Q: The target is integration host factor subunit alpha from Thermodesulfobacteriota: MTLTKADIVEKVYAAHGRMTRIQAVEAVEAFLRLSKSTLIEGSNLRLSGFGKFNIRDKNPRRGRNPKTGDDLTLDARRVVTFKPSGKLKAKINEGS

The starting antibody Fv, with heavy (HC) and light (LC) chains each numbered sequentially, is: VH: QVQLQQSDAELVKPGASVKISCKASGYTFTDHAMHWVKQKPEQGLEWIGYIDPDDGYTKYNEKFKGKATLTADKSSSTAYMQLNSLTSEDSAVYFCKMAAFYYWGQGTTLTVSS VL: DIVMTQSQKFMSTSLGNRVSVTCKASQNIGDVLAWFQQKPGQSPKTLIYSASRRFSGVPDRFTGSGSGTDFTLTINNVQSEDLAEYFCQQYISRSYTFGGGTKLEIK

Co-folded model of the target and the binder:
């Protein structure tokens, strides 16, 4: 049971009687666009009651191929980290 | 209203160290990385590095590793840059900058003279 | 590192004219580019982000365009307070490199 972007659009549309389906698409797309740009700008995406997303810039690193023992260069990359809020942690553990 | 207030100009001798401060106000300090930039008249603008004040994560331009050390104090909403083993090449104006491009501090002029 | 090139170091214009400042990236950066204005004796101020979006408080006579490798800052109806140096900066990579700057003079 995977919740997709399309599923979120349909639920937003269904929850608002005055919104067209196109407006729901635009709202979800705007949220995703703002979220990506916020992280790229070096700002944290903090969603109260849910969690905080951060971006990190990693350098290329030397490693080793575990099969051959040869040196590897690990690609430089930007990664996103997520830290759940206390409320989210409590919610996830509530049903156990 | 966002404000980044940097420490006063410094005049120091070669071989010394200096610590430049950048006090932030008007926003949540831990929500944005703090960047540092060097400006020399003939060499333009160079990015030094950033610190995420939330957890202390730092990223440096390779050119400045060993030269610059970035720290942050959440309780005072102040970021710091320490420059070590100063030479005349370190004479410049240094800026703090909120995130990649948001707001700039007023600059701190560093003069290293023999 | 991504090299940002501003091919014109100096530009002169008259009040009310339109001027365009160019910036070229050594590789595709999408639209992840900012423009800054630095007036004499002052710190830089942000004009444009995401290649074309005006930062808060920036007059609408400043416009940005381009994507990929070629970017333009256009100043319409140039005013006397636009006397400044203009820099581009990419913020897609870990190097956060700046262009060399373009000084705008007003005759």
């Amino acid at each position: 049971m995977t919740l997709t972007k399309a599923d979120i659009v349909e639920k937003v549309y269904a929850a608002h009687g005055r919104m067209t389906r196109i407006q729901a698409v635009e709202a979800v797309e705007a949220f995703l666009r703002l979220s990506k740009s916020t992280l790229i700008e070096g700002s944290n995406l903090r969603l109260s009651g849910f969690g905080k997303f951060n971006i990190r810039d990693k350098n290329p690193r030397r490693g080793r191929n575990p099969k051959t023992g040869d040196d590897l260069t690990l690609d430089a990359r930007r990664v996103v980290t997520f830290k759940p809020s206390g409320k989210l942690k409590a919610k996830i553990n509530e049903g156990s | 209203q966002v404000q980044l207030q940097q420490s006063d100009a410094e005049l120091v001798k070669p071989g010394a160290s200096v610590k430049i401060s950048c006090k932030a106000s008007g926003y949540t300090f831990t929500d944005h990385a703090m960047h540092w930039v060097k400006q020399k008249p003939e060499q333009g603008l160079e990015w030094i590095g950033y610190i995420d004040p939330d957890d202390g994560y730092t990223k440096y331009n390779e050119k400045f590793k060993g030269k610059a050390t970035l720290t942050a104090d959440k309780s005072s909403s102040t970021a710091y840059m320490q420059l070590n083993s100063l030479t005349s090449e370190d004479s410049a104006v240094y800026f703090c900058k909120m995130a990649a491009f948001y707001y700039w501090g007023q600059g701190t002029t560093l003069t290293v003279s023999s | 590192d991504i090299v940002m090139t501003q091919s014109q170091k100096f530009m002169s214009t008259s009040l009310g004219n339109r001027v365009s400042v160019t910036c070229k990236a050594s590789q595709n950066i999408g639209d992840v580019l900012a423009w800054f204005q630095q007036k004499p004796g002052q710190s830089p101020k942000t004009l444009i982000y995401s290649a074309s979006r005006r930062f808060s408080g920036v007059p609408d006579r400043f416009t940005g365009s381009g994507s990929g490798t070629d970017f333009t800052l256009t100043i319409n109806n140039v005013q006397s307070e636009d006397l400044a140096e203009y820099f581009c900066q990419q913020y897609i990579s870990r190097s956060y490199t700046f262009g060399g700057g373009t000084k705008l003079e007003i005759k």

A: All structures and binding changes here are computed predictions, not measurements.

Q: The first mutant combines HC Phe101→Val, LC Val32→Thr and LC Arg94→Met. Phe101 packs against target Glu41, Val32 grazes target Ile40, and Arg94 rests on target Asp57 and Ala76. What happens?

A: It ranks better and becomes the running best. The replacements keep those contacts, Met94 also reaches target Arg77, and LC Tyr49 settles against target Glu41. Removing a positive charge near target arginines may help, though no mutation is isolated.

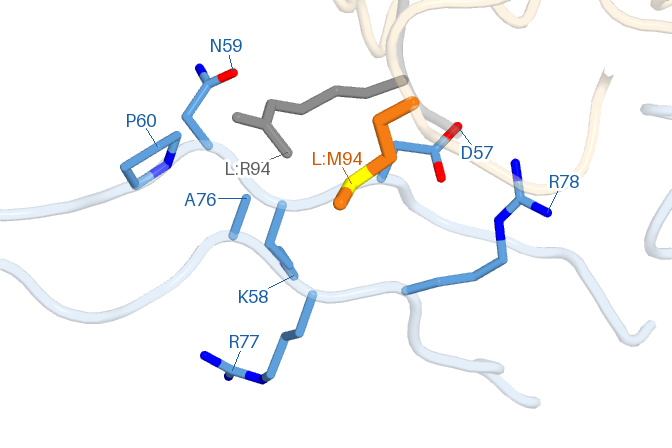
LC Arg94→Met near target Asp57, Ala76 and Arg77, with the old side chain gray, the new orange and target residues blue. In every panel, a dashed line is a polar contact in that particular model; only those that persist from model to model count as bonds in the text.

Q: What about HC Asp55→Ser with HC Ala99→Gln? Asp55 forms salt bridges with target Arg56 and Lys83, and Ala99 sits against target Gly42.

A: The pair is predicted to be very damaging, and no reliable pose emerges. Serine gives up the charge pairing, and glutamine may be too large for alanine's spot.

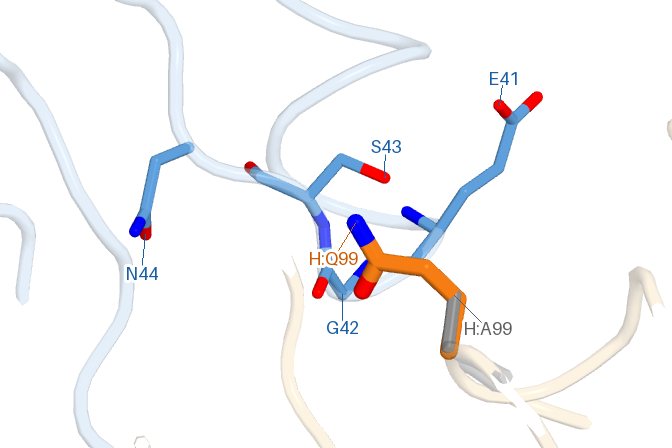
HC Ala99→Gln, overlaid on the earlier pose, beside target Glu41, Gly42 and Ser43.

Q: Next come HC Lys59→Asn, Ala99→Asp and Tyr102→Lys. Lys59 touches target Asp57 and hydrogen-bonds to target Asn59, Ala99 meets target Gly42, and Tyr102 hydrogen-bonds to target Glu41 and Ser43.

A: This ranks far worse, with no dependable placement. Possibly Asp99 brings negative charge too near target Glu41, or Tyr102's ring is missed.

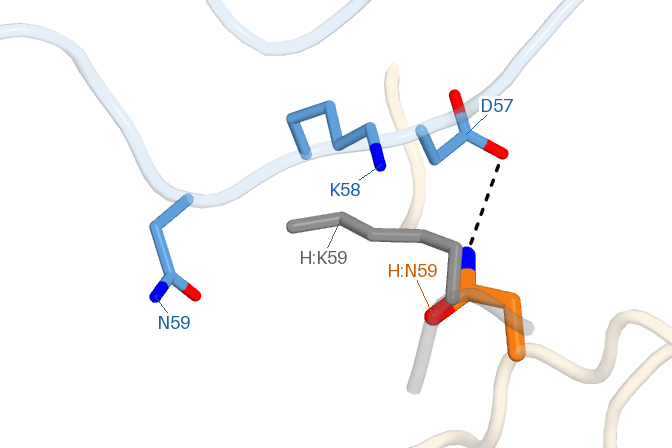
HC Lys59→Asn beside target Asp57, Lys58 and Asn59.

Q: HC Tyr50 packs on target Asp57 and hydrogen-bonds to its side chain and backbone, while LC Ile92's backbone bonds to target Arg78. How do HC Tyr50→Gly and LC Ile92→Pro fare?

A: They are expected to hurt badly, and the complex's geometry becomes uncertain. Glycine cannot replace tyrosine's ring or hydroxyl, and proline could constrain the LC loop.

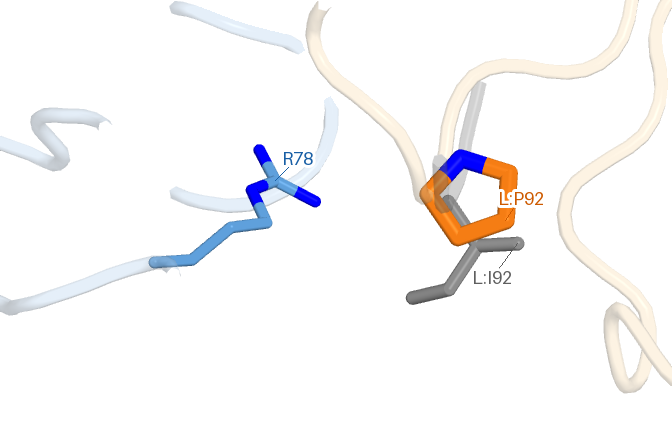
LC Ile92→Pro beside target Arg78.

Q: And LC Ser93→Gly with LC Tyr96→Lys? Ser93 brushes target Arg78, and Tyr96 hydrogen-bonds to target Asp57 and Arg78.

A: These are predicted to be harmless, but the running best stands. Gly93 has no lasting contact, and LC Met94 picks up target Lys58. Lys96 forms a salt bridge with target Asp57 but lies near the positive Arg78, so attraction and repulsion may cancel.

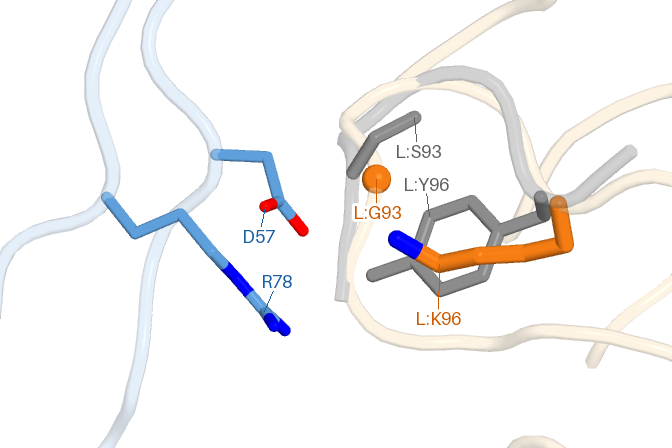
LC Tyr96→Lys and Ser93→Gly near target Asp57 and Arg78.

Q: Take HC Ala33→Gln with LC Asp31→Asn. Ala33 bonds backbone to backbone with target Gly42, and Asp31 has no steady contact.

A: The modelled interaction gets much stronger, making this the running best. Gln33 keeps the bond and also packs on target Gly42, while LC Asn31 stays clear. HC Asp31 gains a salt bridge to target Lys52, and HC Asp52 and Asp54 hydrogen-bond to target Asn54. Glutamine may seat the heavy-chain loops more snugly, but the LC mutation could contribute.

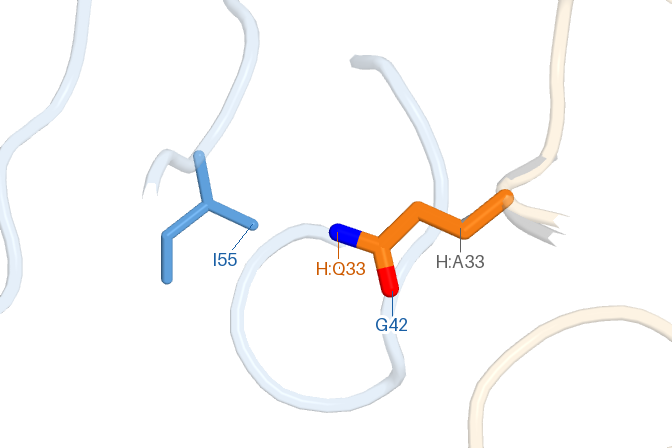
HC Ala33→Gln beside target Gly42 and Ile55.

Q: LC Ser50 just reaches target Glu41, and LC Tyr96 bonds to target Asp57 and Arg78. What do Ser50→Pro and Tyr96→Val do?

A: The ranking barely moves, so neither is kept. Both new residues lack steady contact, and HC Ala99 leaves target Gly42. Tyr96's hydrogen bonds appear dispensable.

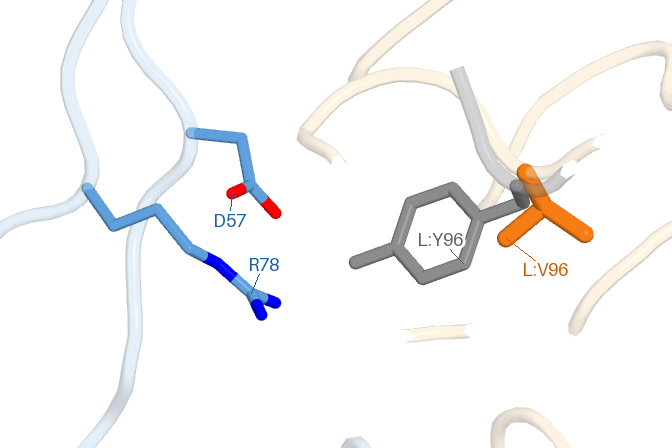
LC Tyr96→Val near target Asp57 and Arg78.

Q: Suppose LC Ser50→Pro, at the residue skimming target Glu41, comes with LC Ser95→Pro, where serine has no regular contact.

A: That is predicted to be tolerated, without displacing the running best. Neither proline engages the target. HC Gln33 gains a bond to target Ile55's backbone, while HC Ala99 loses target Gly42 and LC Met94 loses target Ala76 and Arg77, perhaps an even trade.

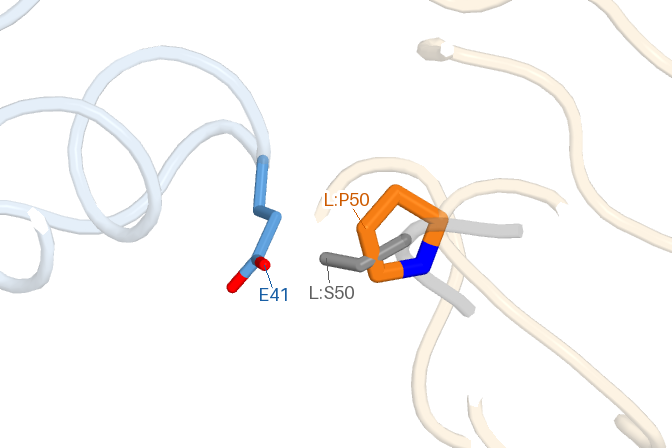
LC Ser50→Pro near target Glu41.

Q: How about HC Gln33→Glu with LC Tyr96→Asn? Gln33 packs on and bonds with target Gly42, and Tyr96 links target Asp57 and Arg78.

A: The modelled interaction gets far weaker, and no trustworthy pose remains. Since Tyr96 can be replaced at little cost, suspicion falls on Glu33, which has glutamine's shape but may bury a charge.

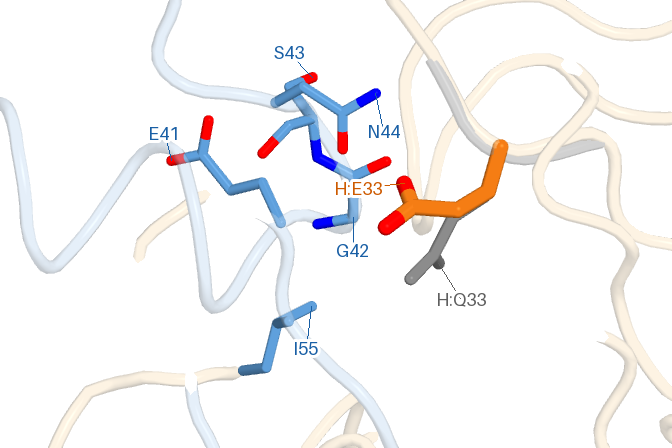
HC Gln33→Glu, overlaid on the earlier pose, near target Glu41, Gly42 and Ile55.

Q: HC Tyr57 lies against target Arg56 and bonds to target Asp57's backbone. What if it becomes Glu, alongside LC Tyr96→Arg at the contact with target Asp57 and Arg78?

A: The combination is predicted to be harmful. Glu57 still touches target Arg56 but loses the hydrogen bond, and HC Lys59 lets go of target Asn59. Arg96 pairs with target Asp57 while nearing Arg78. Lysine did likewise without evident cost, so losing Tyr57 is the likelier cause.

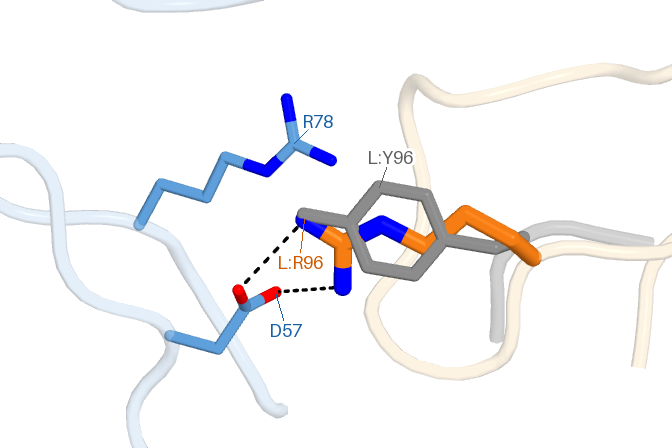
LC Tyr96→Arg near target Asp57 and Arg78.

Q: Consider HC Ala100→Lys, LC Ile92→Pro and LC Tyr96→Arg. Ala100 packs on target Glu41 and bonds with its backbone, Ile92 and Tyr96 bond to target Arg78, and Tyr96 also holds target Asp57.

A: This mutant ranks worse. Lys100 keeps alanine's contacts and adds target Ile40 and Gly42, and Pro92 retains its backbone bond. However, Arg96 finds no partner, LC Tyr91 loses target Glu41 and Arg78, and HC Asp52 stops packing on target Arg56. The long lysine may push its neighbours out of place.

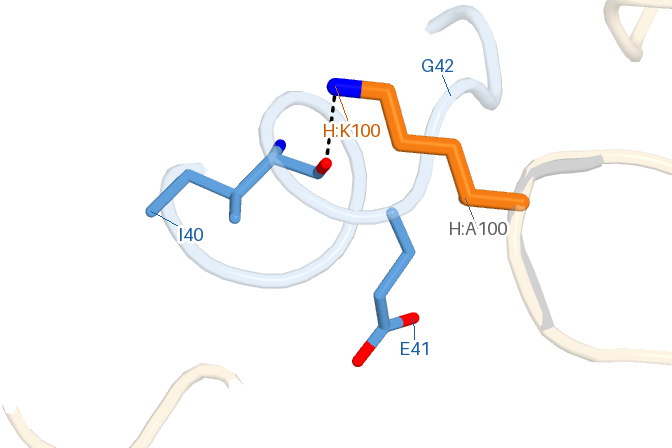
HC Ala100→Lys beside target Ile40, Glu41 and Gly42.

Q: What of HC Tyr50→Asn and HC Lys59→Gln? Both original residues touch target Asp57, Tyr50 hydrogen-bonding to it and Lys59 to target Asn59.

A: They are expected to hurt. Gln59 packs on target Asp57 and bonds to its backbone, but Asn50 loses contact altogether. Asparagine is probably too short to stand in for tyrosine.

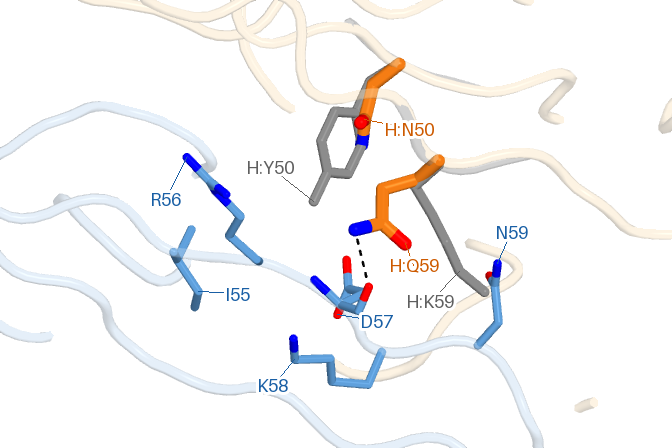
HC Lys59→Gln and Tyr50→Asn near target Arg56, Asp57 and Asn59.

Q: Now HC Gln33→Glu joins LC Ile92→Tyr and LC Met94→Arg. Gln33 meets target Gly42, Ile92 bonds to target Arg78, and Met94 packs on target Asp57, Ala76 and Arg77.

A: The set is predicted to be strongly harmful. Glu33 and Tyr92 preserve the old contacts. Arg94 packs on target Ile55 and Arg78 and forms a salt bridge with target Asp57, which HC Tyr50 loses entirely. Arginine may displace that tyrosine, and Glu33 is again suspect.

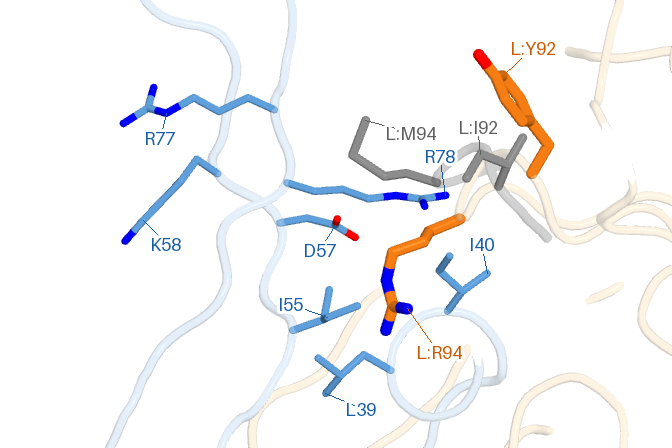
LC Met94→Arg and Ile92→Tyr near target Ile55, Asp57 and Arg78.

Q: And HC Tyr50→Arg, Asp55→Trp and Tyr102→Asn? These residues hold target Asp57, Arg56 and Glu41, respectively.

A: They rank far worse, leaving no convincing pose. Losing a salt bridge along with hydrogen-bonding rings probably removes too much support, though the blame cannot be divided.

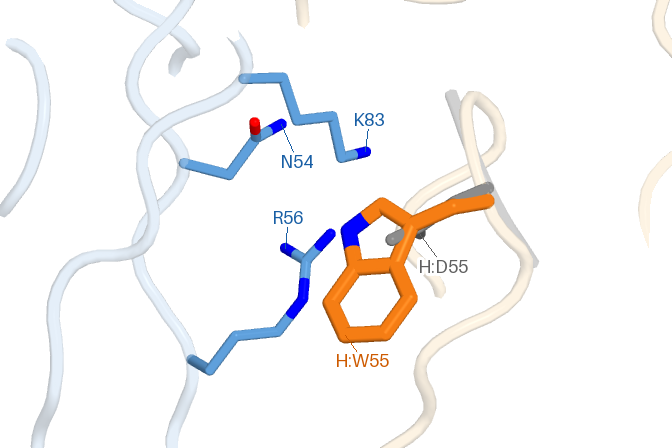
HC Asp55→Trp, overlaid on the earlier pose, near target Asn54, Arg56 and Lys83.

Q: What about LC Ser95→Pro with LC Tyr96→Val? Ser95 has no steady contact, and Tyr96 bonds to target Asp57 and Arg78.

A: The pair is predicted to be advantageous and becomes the running best. Neither new residue holds the target, HC Val101 packs on target Glu41, and LC Met94 leaves target Ala76 and Arg77. The contacts hardly explain the gain. Each mutation made little difference alongside LC Pro50, so either that proline masked a benefit or these two shape the loop together.

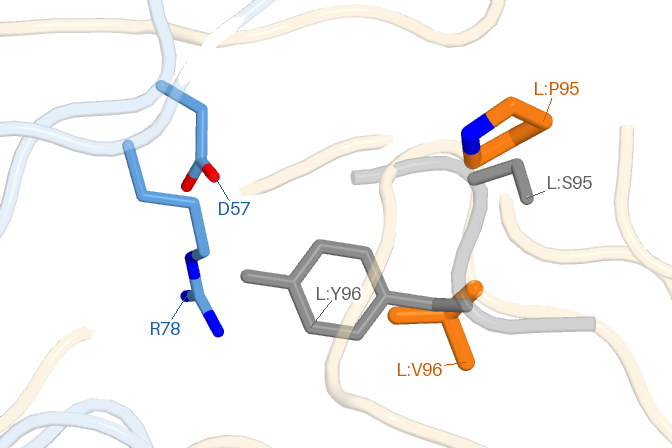
LC Tyr96→Val and Ser95→Pro near target Asp57 and Arg78.

Q: Which design is best overall?

A: That last mutant, which ranks far better than the start and has a confidently predicted interface. It carries HC Ala33→Gln and Phe101→Val, plus LC Asp31→Asn, Val32→Thr, Arg94→Met, Ser95→Pro and Tyr96→Val.

Its sequence is: VH: QVQLQQSDAELVKPGASVKISCKASGYTFTDHQMHWVKQKPEQGLEWIGYIDPDDGYTKYNEKFKGKATLTADKSSSTAYMQLNSLTSEDSAVYFCKMAAVYYWGQGTTLTVSS VL: DIVMTQSQKFMSTSLGNRVSVTCKASQNIGNTLAWFQQKPGQSPKTLIYSASRRFSGVPDRFTGSGSGTDFTLTINNVQSEDLAEYFCQQYISMPVTFGGGTKLEIK

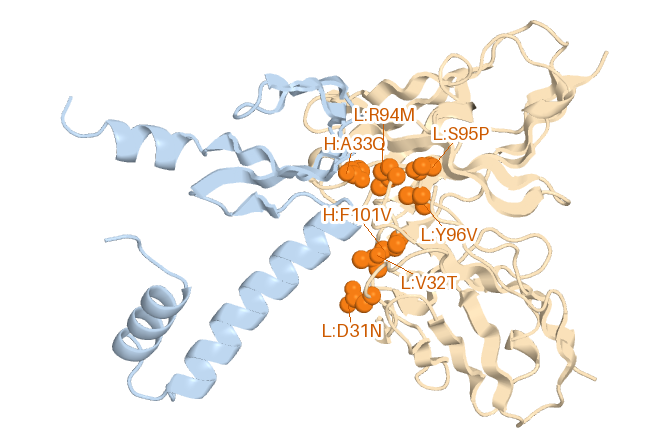
The final complex, with the target pale blue, the binder pale orange and side chains differing from the start as orange spheres.

Q: What does this target want from a binder?

A: The predictions favor an acidic patch, HC Asp31, Asp52, Asp54 and Asp55, facing target Arg46, Lys52 and Arg56. Target Glu41 through Asn44 take backbone hydrogen bonds from HC Thr30, Asp31, Gln33 and Ala100, supported by HC Tyr102. There, the better designs have neutral glutamine at HC 33 and small side chains at HC 99 and 100.

Around target Arg56 and Asp57, they keep HC Tyr50, Tyr57 and Lys59, with uncharged methionine at LC 94. LC Tyr91 and Ile92 cover target Ile40 and offer backbone bonds to target Arg78. LC 96 needs no direct contact, and valine does best there when following proline.

Although mutations always came in groups, the predictions argue against glutamate at HC 33, enlarging HC Ala99 or Ala100, and replacing HC Asp55 or the tyrosines at HC 50, 57 and 102. They also discourage chasing a salt bridge to target Asp57 from the light chain, since no mutant that gains one ranks better.